# Reading a minibinder interface on a carrier domain

The starting design is a 71-residue minibinder that rests its third and fourth helices against a largely helical patch of its target, a carrier domain-containing protein from Eubacteriales. The target sequence may represent just one domain of that protein. All structures and outcomes here are computed predictions, and none has been measured.

Target sequence: MNTFVLDFIEKNNLVKINSIDESLFLKGKIQQSFFMYLIIEIEDKYGISFEDEELVIENFDTIQLIESMVICKLEKS

Starting binder: MSEVESLVEEIIDALSKLQNSEEFRKLPPSTQRRILESIIEEYMEEGGPSPEDRQYILKEMIKYLREARKQ

Here is the predicted structure of the unmutated complex.
């Protein structure tokens, strides 16, 4: 489990995430505009850059999905 | 130019003018983010862009923010 992403989301949205499978954006827990800042922060933290085709909010809607996207980009390096 | 592309240009223009404001720059970074998010959310209100157009707007805003962080 990657605590950086969890902490960033909880701190900046003042929410508690109860499960790595909990929907973040699509069910309205977090405003969809935050997706933009999440991507920027992840790219800075890990030194990666997501392709346009990967920048679909559904790909990042849970902690588990976010971690999968990051791992995938890191393995392609 | 399509309607969504014109909307993105309008959003970027509004954000750019605000971010160049001395009054805005004096605000705490977290306050600045919340204000910019509020502006973007207003343009994406229900009855506005389709879900597909919303994805396009978010993606274009990411590109805008990437350029801004280079400073």
């Amino acid at each position: 489990m990657n605590t950086f992403v969890l902490d960033f989301i909880e701190k900046n949205n003042l929410v508690k995430i109860n499960s790595i499978d909990e929907s973040l954006f699509l069910k309205g827990k977090i405003q969809q505009s935050f997706f933009m800042y999440l991507i920027i922060e992840i790219e800075d933290k890990y030194g990666i850059s997501f392709e346009d085709e990967e920048l679909v909010i559904e790909n990042f809607d849970t902690i588990q999905l976010i971690e999968s996207m990051v791992i995938c980009k890191l393995e392609k390096s | 130019m399509s309607e969504v592309e014109s909307l993105v240009e309008e959003i970027i223009d509004a954000l750019s003018k605000l971010q160049n404001s001395e009054e805005f720059r004096k605000l705490p970074p977290s306050t600045q983010r919340r204000i910019l998010e509020s502006i973007i959310e207003e343009y994406m209100e229900e009855g506005g862009p389709s879900p597909e157009d919303r994805q396009y707007i978010l993606k274009e805003m990411i590109k805008y923010l990437r350029e801004a962080r280079k400073q």

At the center, binder residues I40, L58, M61, I62 and L65 cover a hydrophobic surface formed by target F35, M36, Y37, I39 and I40. To one side, binder helix 3 meets target N12 and the polar stretch from Q31 to S33. Along helix 4, binder K63, R66 and R69 face the target's acidic D52, E43 and D44, while binder Q55 reaches target V56, I57 and E58.

Each design makes one or more replacements in the incumbent, the best binder so far.

## Helix 3 and the surface around target S33 and Y37

Binder E37 lies against target S33 and Y37. What is the predicted binding outcome of E37M? An improvement. The methionine keeps both neighbors and adds target F34. A flexible, nonpolar chain probably suits these aromatic rings better than a carboxylate, which is costly to shield from water. E37M is carried forward.

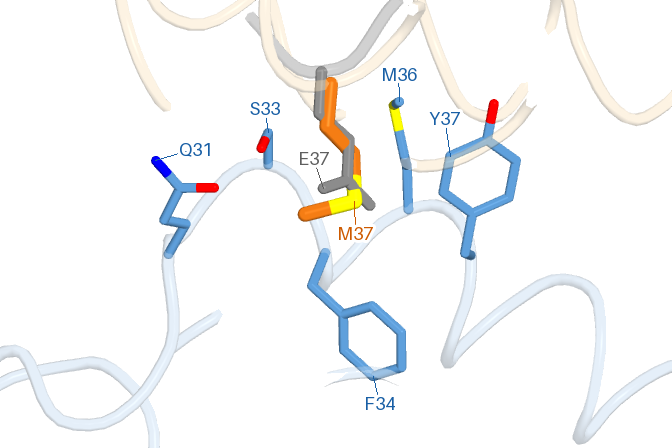
E37M, with the old side chain in gray, the new one in orange, and target Q31, S33, F34, M36 and Y37 in blue. Dashes in these pictures mark polar contacts in a single prediction; a bond that most other predictions lack is treated as absent in the text.

Binder M37 now touches target S33, F34 and Y37. Does M37F sacrifice binding strength? Yes, predicted strength falls. The ring retains those contacts and adds target M36, but binder R33 trades its hydrogen bond to target N12 for other partners, and binder E41 loses target Q31 and the S33 backbone. The rigid ring may fit only by shifting its neighbors. The incumbent keeps M37.

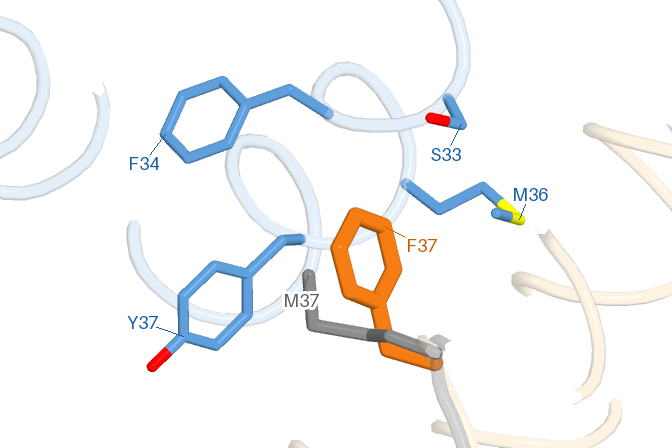
M37F beside target S33, F34, M36 and Y37, with the old binder laid onto the new pose.

Binder R33 hydrogen-bonds to target N12 and leans on target Y37. Would you expect R33M to help the binder engage? No, it is predicted to hinder engagement. The methionine finds no lasting partner, and binder M37 and E41 lose some of their hold around target S33. That wider loosening may matter more than the missing bond to target N12. R33 stays.

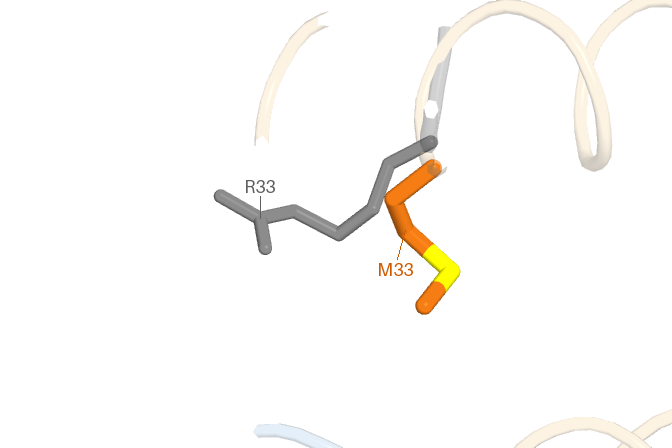
R33M, with the old binder laid onto the new pose and no target residue near enough to draw.

Now pair R33M with E41Q. Binder R33 starts with the same partners, while binder E41 touches target Q31 and hydrogen-bonds to the side chain and backbone of target S33. Is the pair tolerated without loss of affinity? Yes, predicted affinity is about unchanged. Binder Q41 preserves the glutamate's contacts, and this time binder M33 reaches target Y37. The glutamine appears to offset the cost of R33M, perhaps by keeping helix 3 seated. With no gain, neither replacement is kept.

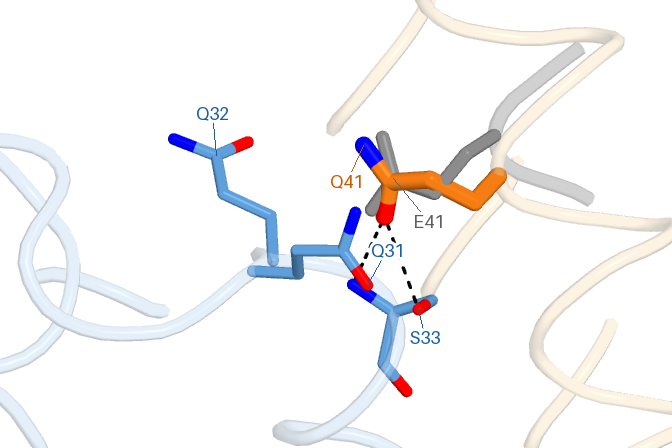
E41Q beside target Q31, Q32 and S33.

## Both helices and the acidic rim

Binder M37 rests on target S33, F34 and Y37. Binder R66 touches target I40, forms a salt bridge with target E43 and bonds to the backbone of target F50. Would a design with M37I and R66V bind better or worse than the incumbent? Far worse, by prediction. The isoleucine meets target M36 and Y37 but misses S33 and F34, and the valine scarcely reaches target I40 and E43. Both branched side chains seem too short for their jobs, though their separate costs are unknown. Both are dropped.

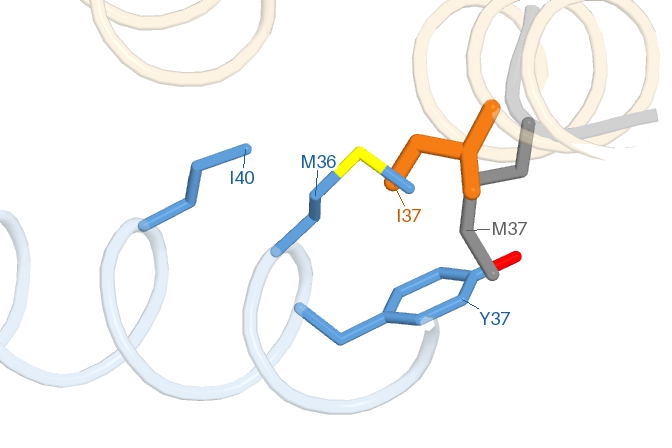
M37I near target M36, Y37 and I40, with the old binder laid onto the new pose.

Binder Q55 lies on target I57 and hydrogen-bonds to its backbone and to target E58, while binder K63 pairs with target D52. If you introduce Q55Y and K63R, does binding go down? Yes, modelled binding drops steeply. The arginine keeps the salt bridge. The tyrosine bonds to the backbone of target L55 and I57 but gives up E58, and binder L58 and K59 lose target F35 and L55, respectively. The bulky ring may unsettle this end of helix 4, but the pair does not isolate it. The incumbent stands.

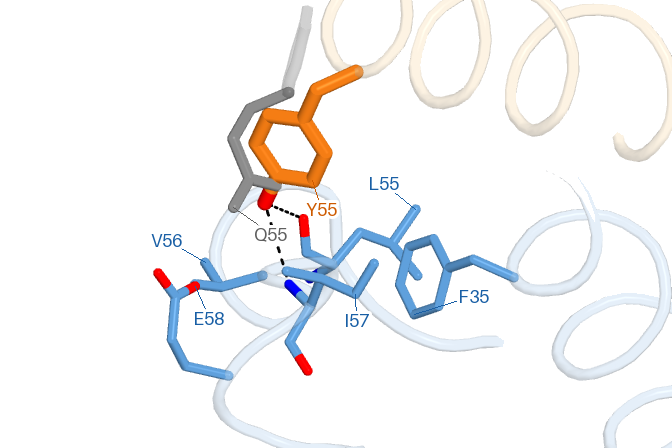
Q55Y among target F35, L55, V56, I57 and E58.

In the incumbent, binder I40 sits on target S33 and M36. Binder R69 forms salt bridges with target E43 and D44 and bonds to the backbone of target I40. What do I40V and R69K together do to binding? They improve it in the prediction. The valine keeps the same partners, while the lysine simply rests on target I40, without the salt bridges. The contacts do not explain the gain, and neither replacement can be credited alone. Both join E37M in the new incumbent.

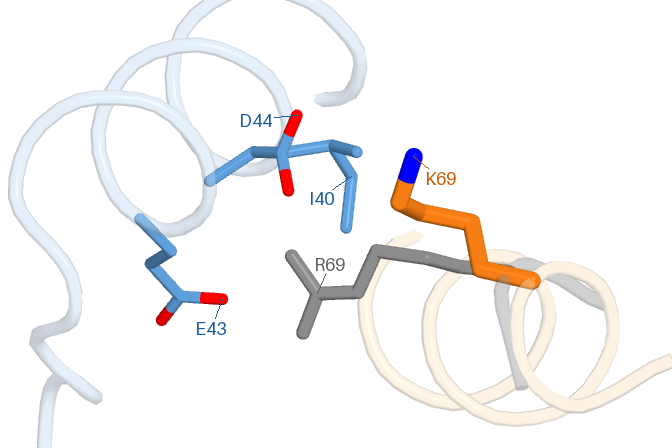
R69K beside target I40, E43 and D44.

## Target M36 and its surroundings

Binder Q55 contacts target V56, I57 and E58, and binder M61 covers target M36. Does combining Q55D with M61G cost binding strength? Yes, the computed loss is large. The aspartate loses the glutamine's hydrogen bonds and puts a negative charge near target E58, while the glycine hardly meets target M36. Charge repulsion and lost packing plausibly both contribute. Neither replacement is kept.

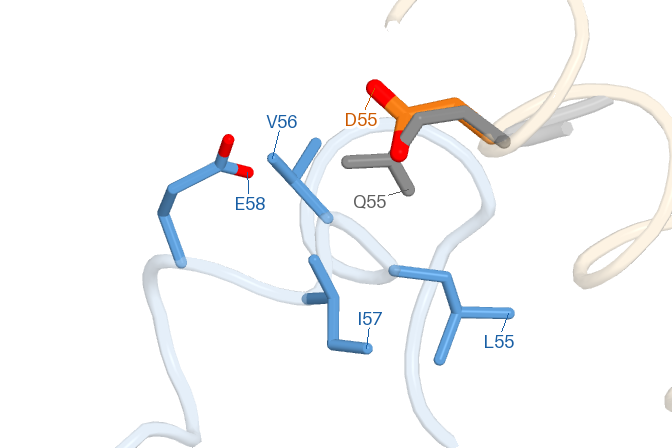
Q55D near target L55, V56, I57 and E58.

Would you expect M61G alone, removing the side chain that covers target M36, to help engagement? No, it is expected to hinder it. Again the glycine makes almost no contact, and although binder L58 picks up target M36, that does not make up the loss. Glycine probably leaves a gap and may weaken the helix. The decline is smaller than with the pair, suggesting that Q55D does harm of its own. M61 stays.

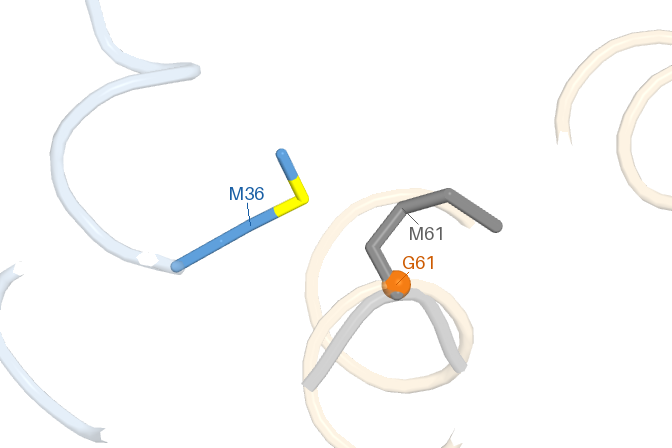
M61G beside target M36.

Binder E41 touches target Q31 and hydrogen-bonds to target S33. Is E41Q tolerated by itself? Yes, with predicted affinity essentially unchanged. The glutamine retains these contacts and adds a bond to the backbone of target Q32. Hydrogen bonding therefore seems more important here than negative charge. The incumbent keeps E41.

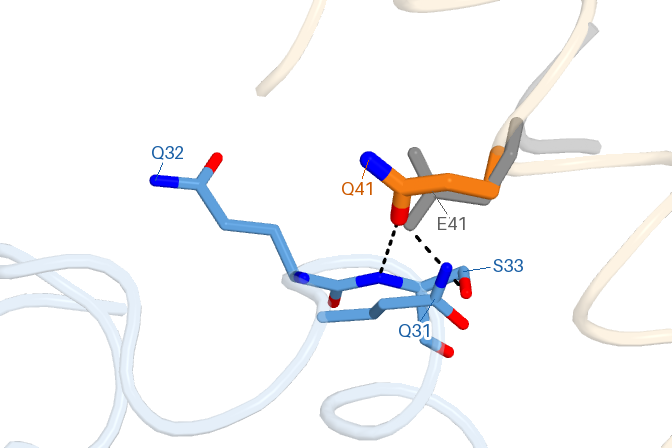
E41Q with target Q31, Q32 and S33.

Return to binder M37, on target S33, F34 and Y37. Would M37Y bind better or worse than the incumbent? Neither, as the two are predicted to be about equal. The tyrosine keeps this packing and hydrogen-bonds to target N13 and the backbone of target N12. Its hydroxyl may repay the cost of fitting a ring, which phenylalanine cannot do. M37 remains.

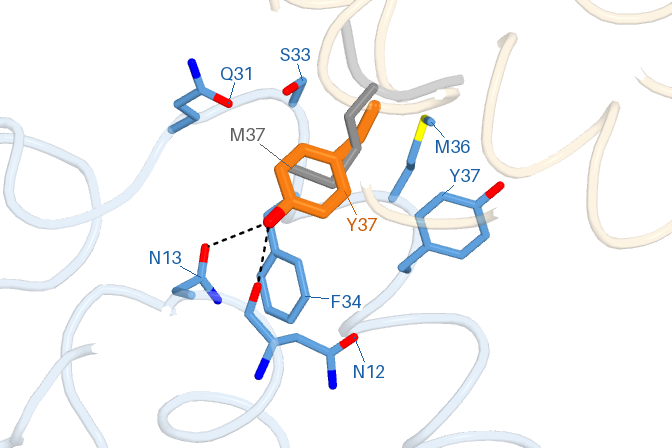
M37Y among target N12, N13, S33, F34 and Y37.

Binder M61 has target M36 as its partner. If you introduce M61L, does binding go down? No, it holds steady in the model. Leucine covers the same residue, and the other contacts are unchanged. Taken with the glycine result, this suggests that the position needs hydrophobic bulk, which either side chain supplies. The incumbent is retained.

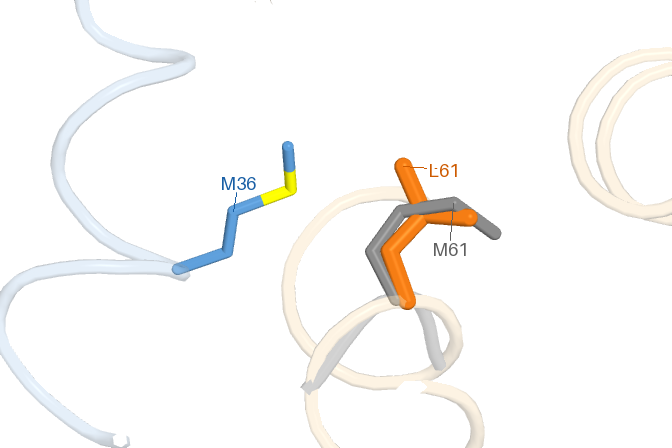
M61L against target M36.

## The polar edges and the hydrophobic center

Binder E41 engages target Q31 and S33, and binder K69 rests on target I40. What is the outcome of E41T with K69M? A large reduction in predicted binding. The threonine only grazes target S33, the methionine has no stable contact, and binder R33 loses its bond to target N12. Threonine may lack the reach to replace the glutamate's hydrogen bonds, although K69M could share the blame. Both are discarded.

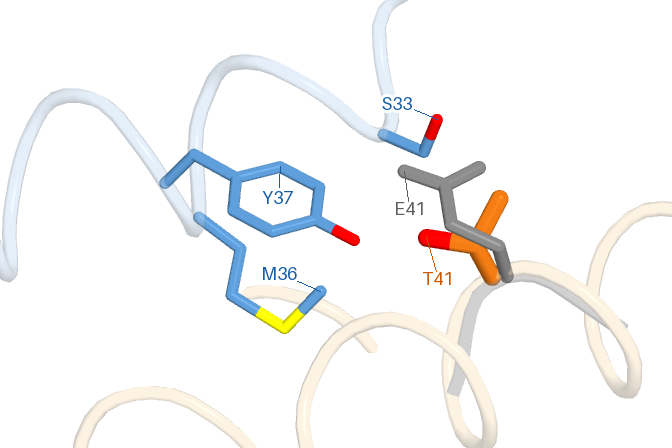
E41T near target S33, M36 and Y37, with the old binder laid onto the new pose.

Binder L36 only brushes target M36 and Y37, while binder E41 holds target Q31 and S33. Do L36I and E41D sacrifice binding strength? No, computed strength is preserved. The isoleucine settles against target Y37, and the aspartate hydrogen-bonds to target Q31 and S33. A shorter carboxylate apparently serves, at least alongside L36I. The incumbent does not change.

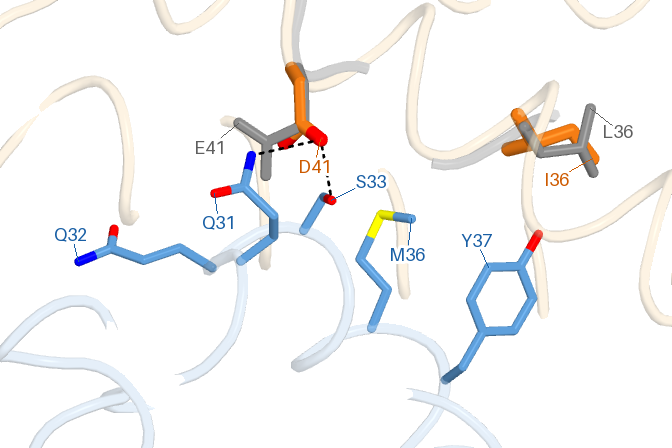
E41D and L36I with target Q31, Q32, S33, M36 and Y37.

Binder R33 contacts target N12 and Y37, and binder L65 nestles among target M36, Y37 and I40. Would you expect R33V with L65Q to help? No, the prediction is for much poorer engagement. The valine still touches target Y37 but cannot bond to N12. The glutamine keeps target Y37 and I40, even hydrogen-bonding to the former, but loses M36. A polar amide is probably a poor match for this oily patch, though its effect cannot be separated from that of R33V. Neither is adopted.

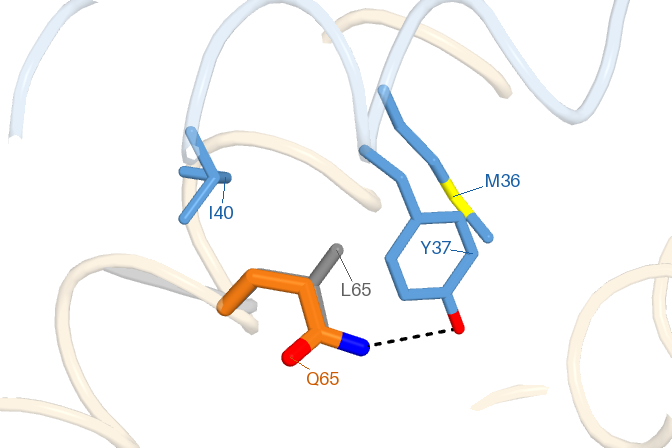
L65Q beside target M36, Y37 and I40.

Binder L58 lies against target Q32 and F35, and binder R66 links target E43 with the backbone of target F50. Are L58S and R66K tolerated without loss of affinity? No, predicted affinity falls sharply. The serine makes only marginal contact with target F35 and M36. The lysine keeps the salt bridge but loses the backbone bond, and contacts along helix 3 also shift. Lost hydrophobic cover, the missing bond or both could be responsible. The incumbent stands.

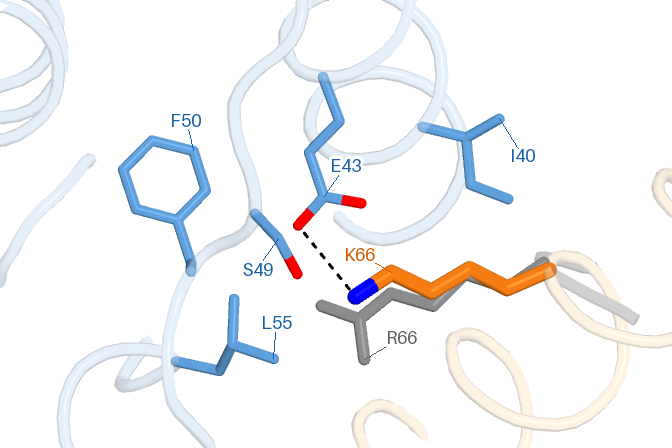
R66K among target I40, E43, S49, F50 and L55.

Binder V40 sits on target S33 and M36. Would V40T bind better or worse than the incumbent? Worse, according to the model. The threonine touches the same residues, while binder Q55 loses its packing against target I57. Since threonine resembles valine in shape, the likely cost is a hydroxyl replacing a methyl group beside nonpolar target M36. V40 stays.

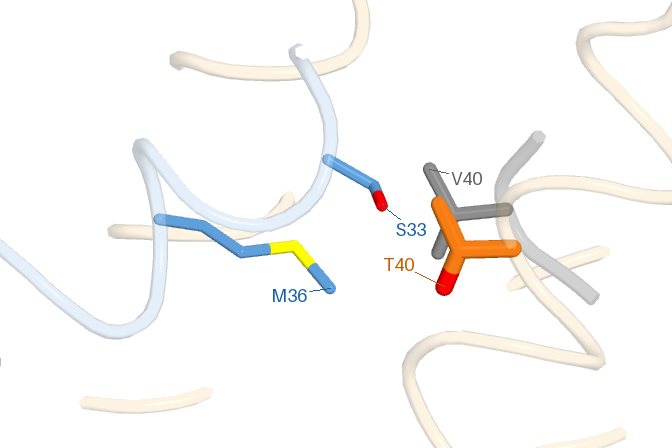
V40T beside target S33 and M36.

## The whole interface

The best design carries E37M, I40V and R69K. It is predicted to bind far better than the start, and its interface is modelled with confidence.

Final binder: MSEVESLVEEIIDALSKLQNSEEFRKLPPSTQRRILMSIVEEYMEEGGPSPEDRQYILKEMIKYLREAKKQ

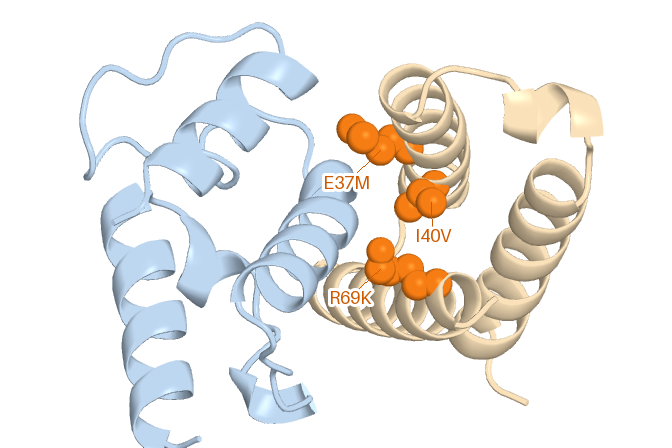
The final complex, with the target in pale blue, the binder in pale orange and the side chains that differ from the start as orange spheres.

The predictions favor a nonpolar center over target F34, F35, M36, Y37 and I40. At binder position 37, methionine does well and tyrosine matches it, whereas phenylalanine falls short. Position 40 prefers valine to threonine, and position 61 accepts methionine or leucine but suffers with glycine. Binder L58 and L65 look worth keeping, although their polar replacements come only in pairs. Binder I62 is central but untested.

Around that center, the predictions favor side chains that reach their hydrogen-bond partners. Binder position 41 can hold target S33 with glutamate, glutamine or, alongside L36I, aspartate. Arginine is the safer choice at 33, and paired replacements point to keeping glutamine at 55 and arginine at 66, both of which bond to the target's backbone. Lysine does well at 69 in company with I40V, even without salt bridges. The changes to avoid, on these predictions, are those that put polar groups in the hydrophobic center, shorten side chains until they lose their partners, or bring a negative charge close to target E58.